The target is a methylated-DNA–protein-cysteine methyltransferase from Pseudomonadota.

Target sequence: MSPVYYCYEDSPVGRLLMLCEAEKLTHLDFVVTQVAPRPDWILDENRPLFLQVKQALRDYFAGKRVCFDAIPFAPKGTAFQQRVWSALQQLAYGESTTYGELAQQIGQPKAVRAVGGAVGRNPISILIPCHRVLGKQRELTGFGGGLPIKRHLLQLEQIDYVDHGVEFVKPKHLKKYQQK

Starting binder sequence: GEPYTNEEFEELLRLKHELEIEYEEMAILADEVPDTEEGEELLELYKEFAFLVDMVRYPQVDITKENIKELMKDVKKLIKKIKKEKKKLKKELQ

Modelled complex:
């Protein structure tokens, strides 16, 4: 079993955690403050892959139109998820799509619900650009990091979207898990 | 309330992974038939609970050990509902 290496990178949208195995990036996502890294992960801030990703992220947040093709990715997921994530990687900087269009792109136009699930499970945020997927009417919706982060990324890339002004969409069941 | 442990968080993530797989398989099958009220309800529940699990990781939400245990129980219930719907859909597509 390959060792898992990790490090952090600060950004305008918060602190990011990145993981790699066998010299390929497997995870890039926003830090959860209540949970420490797993004990079997190895901190290594100076791995060539991590330095490459850090530089690409710094260029991206500086407003440069970066291309992430040189970064080796190995996201873990089902074959269906892999098809969706591969299709997302074809979106260029400043381009957007919808869940329905993405389903058409992968040759499964009737699988819109399953596509939505796969987009939400993207393990490599920003570099696999799930933030570029909008609702059917191009509305700002659905994003694992939260709508404020998605809004920031869309604005950085100058992607037009419909904004209903909600910073945090409370799940209707949330209250059940906070009152006891 | 007591804070949850790394072990409890990892178990919740395992349940979320199971939920994701079961929903994906069901949704692929459900896309082969006309939309139903039950299908739409399961989609909304899936989206809601997947988002709830993600929110455990973010500072906007203060989740206790007791809260995580209740959430795990409810995710398991949703997984069972999805498995039942998958079985029904497989029969319809025979």
């Amino acid at each position: 079993m390959s060792p898992v290496y990790y490090c952090y990178e600060d950004s305008p949208v918060g602190r990011l955690l990145m993981l790699c195995e066998a010299e390929k990036l497997t995870h890039l996502d926003f830090v959860v403050t209540q949970v420490a890294p797993r004990p079997d992960w190895i901190l290594d801030e100076n791995r060539p892959l991590f330095l490459q990703v850090k530089q690409a992220l710094r260029d991206y947040f500086a407003g440069k139109r970066v291309c992430f093709d040189a970064i080796p990715f190995a996201p873990k997921g089902t074959a269906f998820q892999q098809r969706v994530w591969s299709a997302l990687q074809q979106l260029a900087y400043g381009e957007s799509t919808t869940y329905g269009e993405l389903a058409q792109q992968i040759g499964q136009p009737k699988a819109v619900r399953a596509v939505g699930g796969a987009v939400g499970r993207n393990p490599i945020s920003i570099l696999i650009p799930c933030h570029r997927v909008l609702g059917k009417q191009r509305e700002l919706t659905g994003f694992g990091g939260g709508l404020p982060i998605k809004r920031h990324l869309l604005q950085l890339e100058q992607i037009d979207y419909v904004d209903h002004g909600v910073e945090f969409v409370k799940p209707k069941h949330l209250k059940k898990y906070q009152q006891k | 309330g007591e804070p949850y442990t790394n072990e409890e968080f990892e178990e919740l993530l395992r349940l979320k992974h199971e939920l994701e797989i079961e929903y994906e398989e069901m949704a692929i099958l459900a896309d082969e038939v006309p939309d139903t009220e039950e299908g739409e309800e399961l989609l909304e529940l899936y989206k809601e609970f997947a988002f709830l699990v993600d929110m455990v990781r973010y500072p906007q939400v203060d989740i206790t050990k007791e809260n995580i245990k209740e959430l795990m129980k409810d995710v398991k219930k949703l997984i069972k509902k999805i498995k039942k719907e998958k079985k029904k859909l497989k029969k319809e597509l025979q």

All structures and binding effects described here come from computation rather than measurement.

## Mutant 1: E24→K + E40→R

Binder E24 hydrogen-bonds to target T78 and lies against F80, while binder E40 forms a salt bridge with target R113. With E24→K + E40→R, the binder is predicted to bind more loosely than the parent sequence, here the starting design. No reliable pose emerges. Facing R113 with another arginine plausibly turns attraction into repulsion, though either substitution could be responsible.

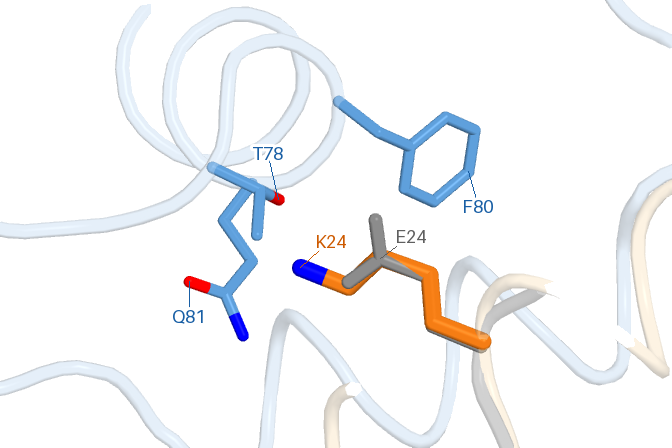
E24→K is overlaid on the parent pose, with the old side chain gray, the new one orange, and target T78, F80 and Q81 blue. In every panel, a dashed line is a polar contact in that particular model; some don't hold up in repeat predictions, and the text doesn't count them.

## Mutant 2: A27→E + D35→Q + D74→V

Binder A27 sits against target R113 and A114, binder D35 pairs with R113, and binder D74 engages target K176 and Y177. The A27→E + D35→Q + D74→V variant's predicted affinity decreases. Its placement is uncertain, but removing two salt-bridging aspartates while crowding an alanine site offers several possible causes.

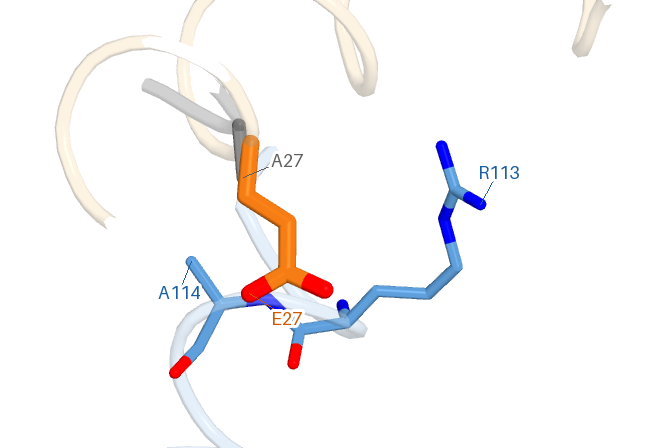
A27→E is shown with target R113 and A114.

## Mutant 3: E24→Y + L71→K

Binder E24 contacts target T78 and F80, and L71, on the binder's third helix, rests against target Y177. As a result of E24→Y + L71→K, predicted affinity is lost, and the complex cannot be modelled with confidence. Tyrosine lacks the carboxylate that suits T78, and lysine puts charge into a hydrophobic contact; either may matter.

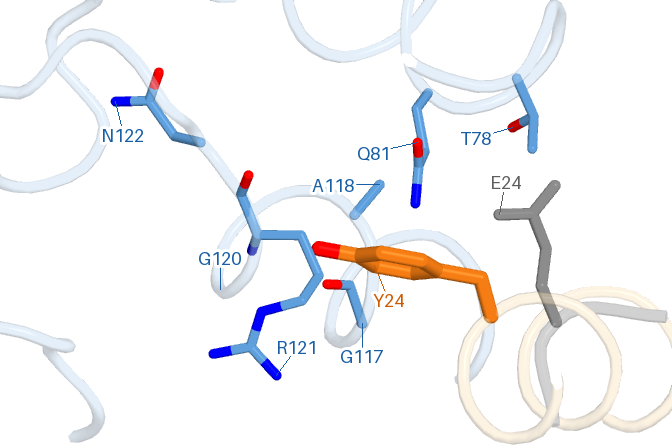
E24→Y is overlaid on the parent pose near target T78, Q81 and R121.

## Mutant 4: D31→I

D31, on the binder's first helix, touches target K110, hydrogen-bonds to the backbone of A111 and V112, and forms a salt bridge with R113. Grafting D31→I onto the parent sequence loosens its predicted grip. No dependable pose remains. Isoleucine's side chain offers neither charge nor hydrogen bonds, so this basic patch probably needs the carboxylate.

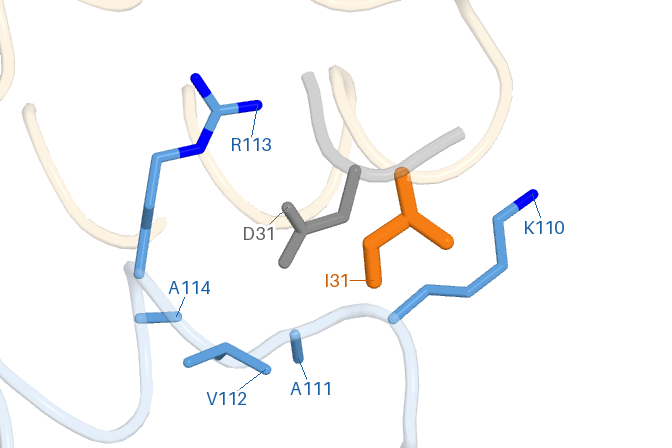
D31→I is overlaid on the parent pose beside target residues K110 through A114.

## Mutant 5: L71→A

Binder L71 leans on the ring of target Y177. For the L71→A variant, modelled binding probably deteriorates, and its position on the target is unresolved. Alanine adds no charge, so this result and the earlier lysine together suggest a need for hydrophobic bulk, either to cover Y177 or to support the binder's own helices.

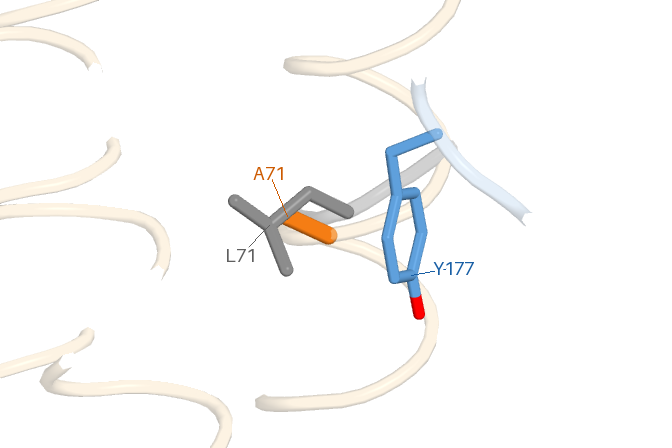
L71→A is overlaid on the parent pose next to target Y177.

## Mutant 6: E20→W + P59→T

Binder E20 lies along target R121 in a salt bridge, and binder loop residue P59 grazes target T33. In comparison to the parent sequence, the binder carrying E20→W + P59→T shows a predicted loss of affinity. There is no trustworthy pose to inspect. Tryptophan gives up the charge pair, and losing proline may also slacken the loop.

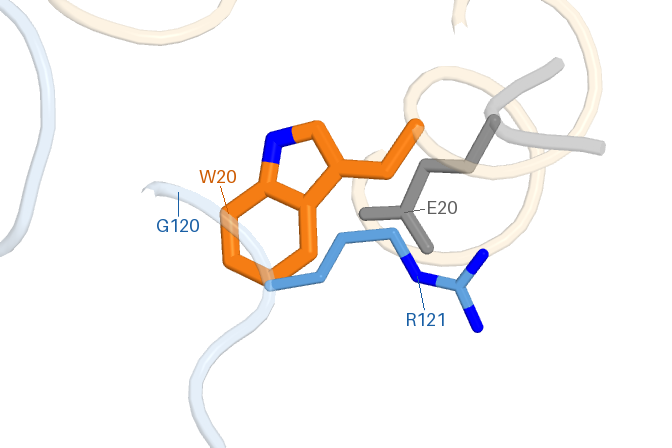
E20→W is shown with target G120 and R121.

## Mutant 7: E24→K + V61→F

Binder E24 meets target T78 and F80, and binder loop residue V61 contacts target L174. With E24→K + V61→F, the binder is expected to hold the target more loosely. Again the pose is unreliable. Repeated losses cast suspicion on replacing E24, although the larger ring at 61 could also be a poor fit.

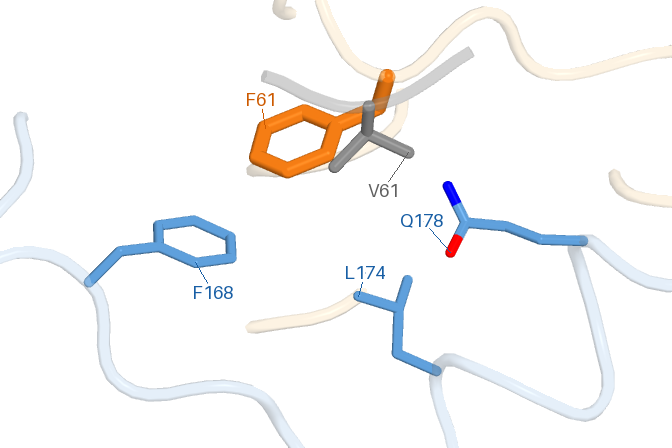
V61→F is overlaid on the parent pose near target F168, L174 and Q178.

## Mutant 8: G39→D + Q60→F

Binder G39 has no persistent target contact, and binder loop residue Q60 only brushes target F168. The G39→D + Q60→F variant's predicted affinity increases greatly, and it becomes the parent sequence.

D39 still makes no lasting contact, but F60 settles against target V32 and the pose shifts. Binder F9, H17 and I28 pick up target R38, T78 and A114, respectively, while the salt bridge from binder E10 to R38 disappears. Binder K16 also leaves the like-charged R121. A new hydrophobic anchor at 60 is an attractive explanation, but an indirect contribution from D39 cannot be excluded.

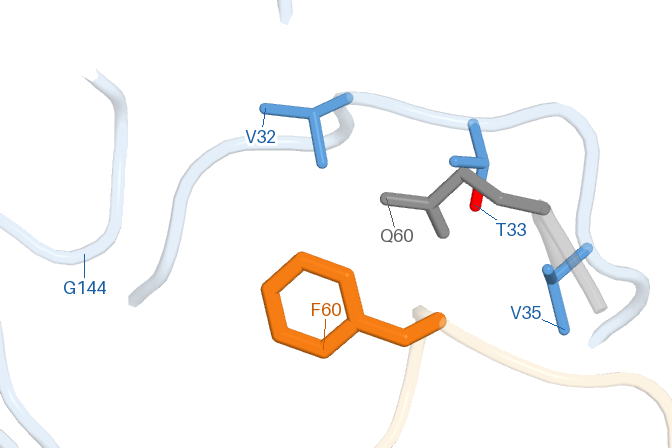
Q60→F is shown near target V32, T33 and V35, with the old binder overlaid on the new pose.

## Mutant 9: E24→V + M55→L

Binder E24 retains its contacts with target T78 and F80, and binder M55 now lies against target Y177. As a result of E24→V + M55→L, a great deal of predicted affinity is lost. No convincing pose is found. Valine cannot hydrogen-bond to T78, and branched leucine may fit Y177 less well than flexible methionine.

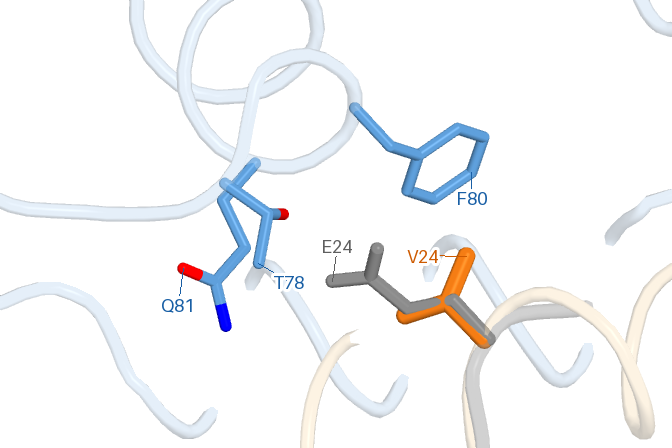
E24→V is overlaid on the parent pose beside target T78, F80 and Q81.

## Mutant 10: V61→G

In the current pose, binder V61 only skims target V35. Grafting V61→G onto the parent sequence improves its predicted grip, and the substitution is carried forward. G61 makes glancing contact with target T33 and V35, while binder Y58 gains a contact with target H27. Glycine may let this loop seat its aromatic residues more comfortably.

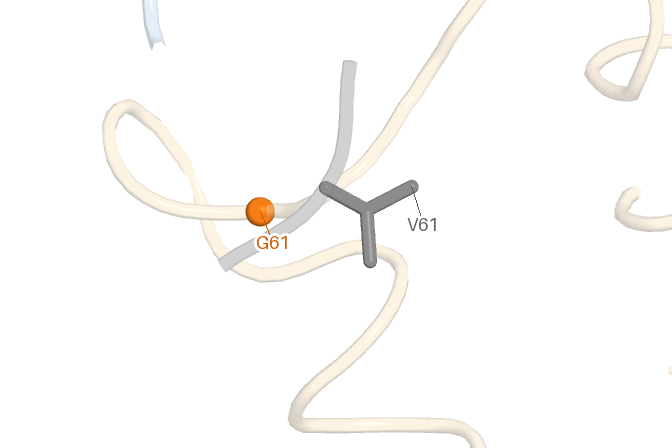
V61→G is shown with the old binder overlaid on the new pose and no target residue close enough to draw.

## Mutant 11: E48→L

E48, on the binder's second helix, lies against target H173. For the E48→L variant, modelled binding probably deteriorates sharply. Leucine touches both H173 and L174, but the pose shifts. Binder H17 loses target T78, binder E20 trades its hydrogen bond with Q81 for a salt bridge with R121, and binder K16 again approaches that arginine. A polar partner for H173 may help keep the whole binder in register.

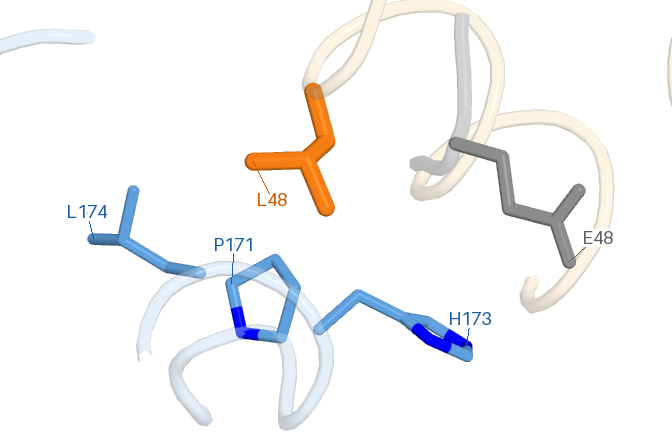
E48→L is shown with target P171, H173 and L174, with the old binder overlaid on the new pose.

## Mutant 12: D54→Q

Binder D54, also on the second helix, forms a salt bridge with target R121. In comparison to the parent sequence, the binder carrying D54→Q shows a large loss of predicted affinity. Neutral glutamine only grazes R121 and G144. Some contacts appear elsewhere, but the binder's first helix loses several with target T78 and Q81. The charge pair probably anchors more than its immediate surroundings.

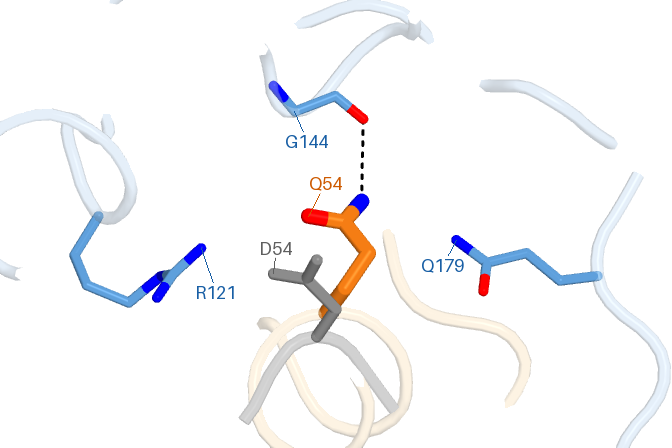
D54→Q is shown with target R121, G144 and Q179.

## Mutant 13: F51→S + R57→K

Binder F51 nestles among target K170, P171, L174 and Y177, while binder R57 pairs with target D29 and hydrogen-bonds to the N122 backbone. With F51→S + R57→K, the binder is predicted to bind about as well as the parent sequence, which is retained.

S51 keeps only a faint contact with L174, K57 sits near the like-charged K170, and binder D54 loses its salt bridge. The pose shifts, bringing binder L52 onto target Y177 and binder Y58 onto target L19. This may compensate, but the contacts do not really explain the tolerance.

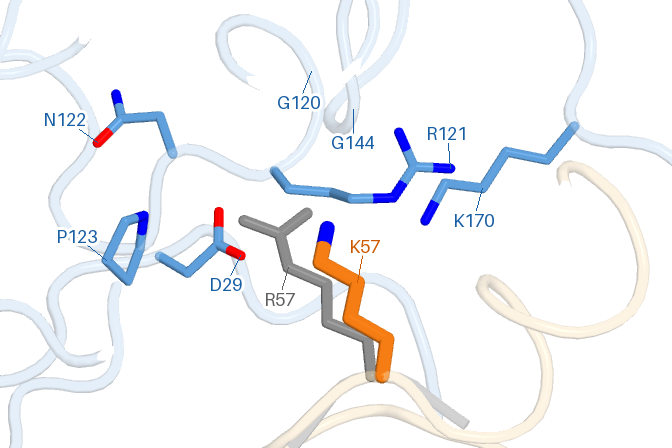
R57→K is shown with target residues including D29, N122 and K170.

## Mutant 14: F9→Y + G61→V + D62→N

Binder F9 rests on target R38, G61 brushes target T33 and V35, and D62 just reaches target Q179. The F9→Y + G61→V + D62→N variant's predicted affinity increases, making it the new parent sequence.

Y9 stays on R38, the restored V61 sits against V35, and N62 has no stable target contact. Binder F60 also reaches V35, and binder Y46 hydrogen-bonds to target R121. Closer packing around V35 may help, but no substitution can be credited individually. Since glycine helped earlier, the preference at 61 may depend on its neighbours.

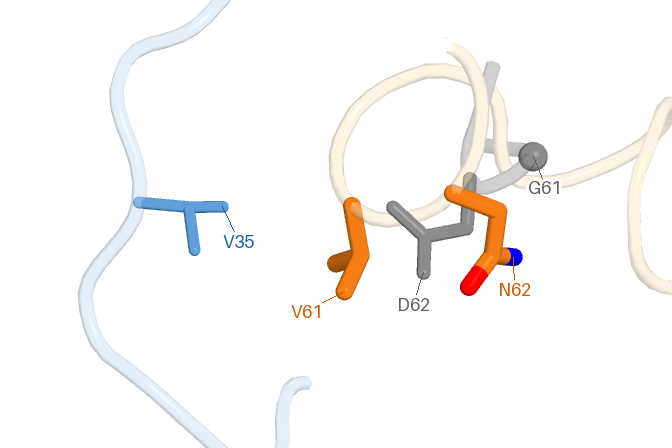
G61→V and D62→N are shown near target V35, with the old binder overlaid on the new pose.

## Mutant 15: V53→S

Binder V53 lies against the side chain of target R121. As a result of V53→S, predicted affinity is neither appreciably gained nor lost, and the parent sequence stands. Serine keeps the contact and adds a hydrogen bond to R121, while binder Y4 loses its bond to target R38 and contacts around R113 rearrange. Arginine has both a nonpolar stem and a polar tip, which may explain why either residue serves.

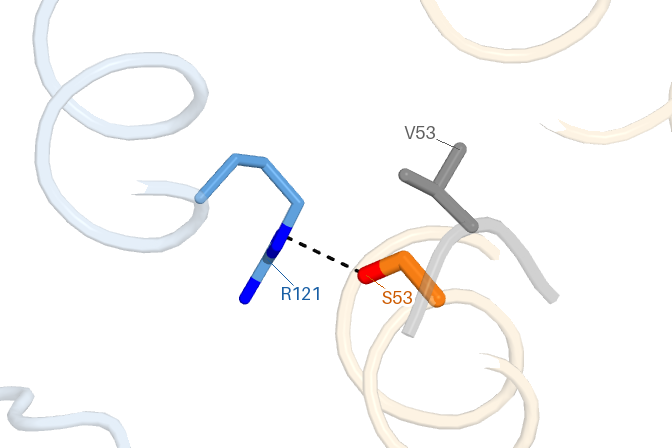
V53→S is shown with target R121.

## Mutant 16: Y23→E + A27→W + A50→Y

Binder Y23 grazes target R113, A27 sits against R113 and A114, and A50 lightly touches target R121. Grafting Y23→E + A27→W + A50→Y onto the parent sequence greatly loosens its predicted grip.

E23 only skims R121, W27 occupies the R113–A114 surface, and Y50 reaches target P171. Binder Y4, H17 and E20 lose their contacts with target R38, T78 and Q81, respectively. Large rings at two alanine sites may wedge the partners out of alignment, though the individual effects are unresolved.

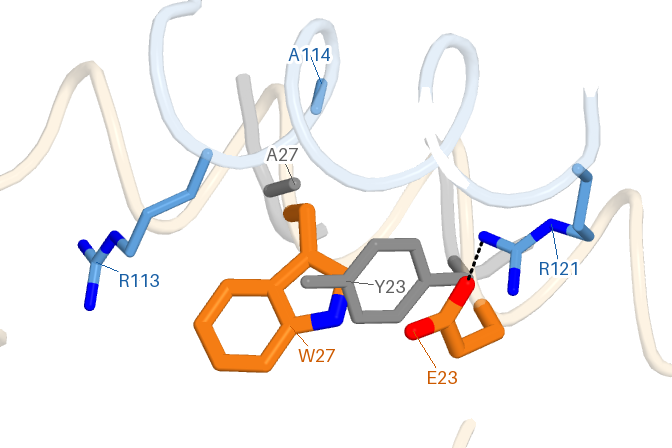
A27→W and Y23→E are shown with target R113, A114 and R121.

## What the target wants from a binder

The best design overall is mutant 14, which carries F9→Y + G39→D + Q60→F + D62→N and is predicted to bind far better than the starting design.

Final binder sequence: GEPYTNEEYEELLRLKHELEIEYEEMAILADEVPDTEEDEELLELYKEFAFLVDMVRYPFVNITKENIKELMKDVKKLIKKIKKEKKKLKKELQ

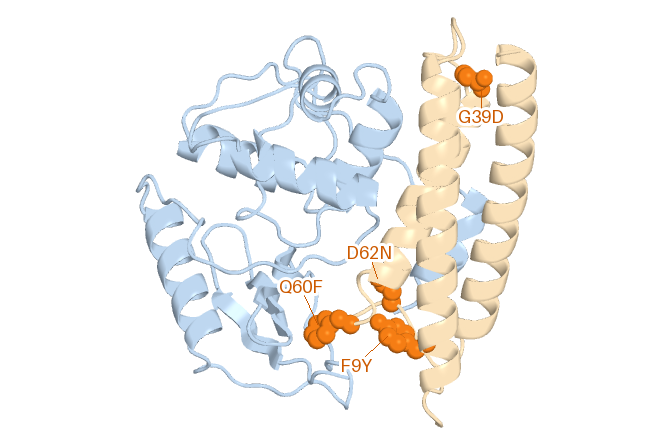
The final complex shows the target in pale blue, the binder in pale orange, and side chains that differ from the start as orange spheres.

The predictions favor acidic side chains facing the target's basic sites: binder D31 at R113, D54 at R121 and E48 at H173, each supported by a single substitution. Binder E70 and D74 also pair with target K176. Binder E24 at target T78 looks worth keeping, although it is only ever replaced alongside another residue.

They also favor hydrophobic bulk at binder 71, against target Y177, and an aromatic ring at binder 60, which ends up against target L17, V31 and V35. That ring's benefit is never separated from G39→D. Binder 53 accepts valine or serine, 61 appears to depend on context, and 51 and 57 tolerate one joint change.

The predictions argue against removing the key carboxylates, shrinking binder L71 and, more tentatively, enlarging binder A27. An added local contact seems to be worth little if the first helix loses its seat on target T78 and Q81.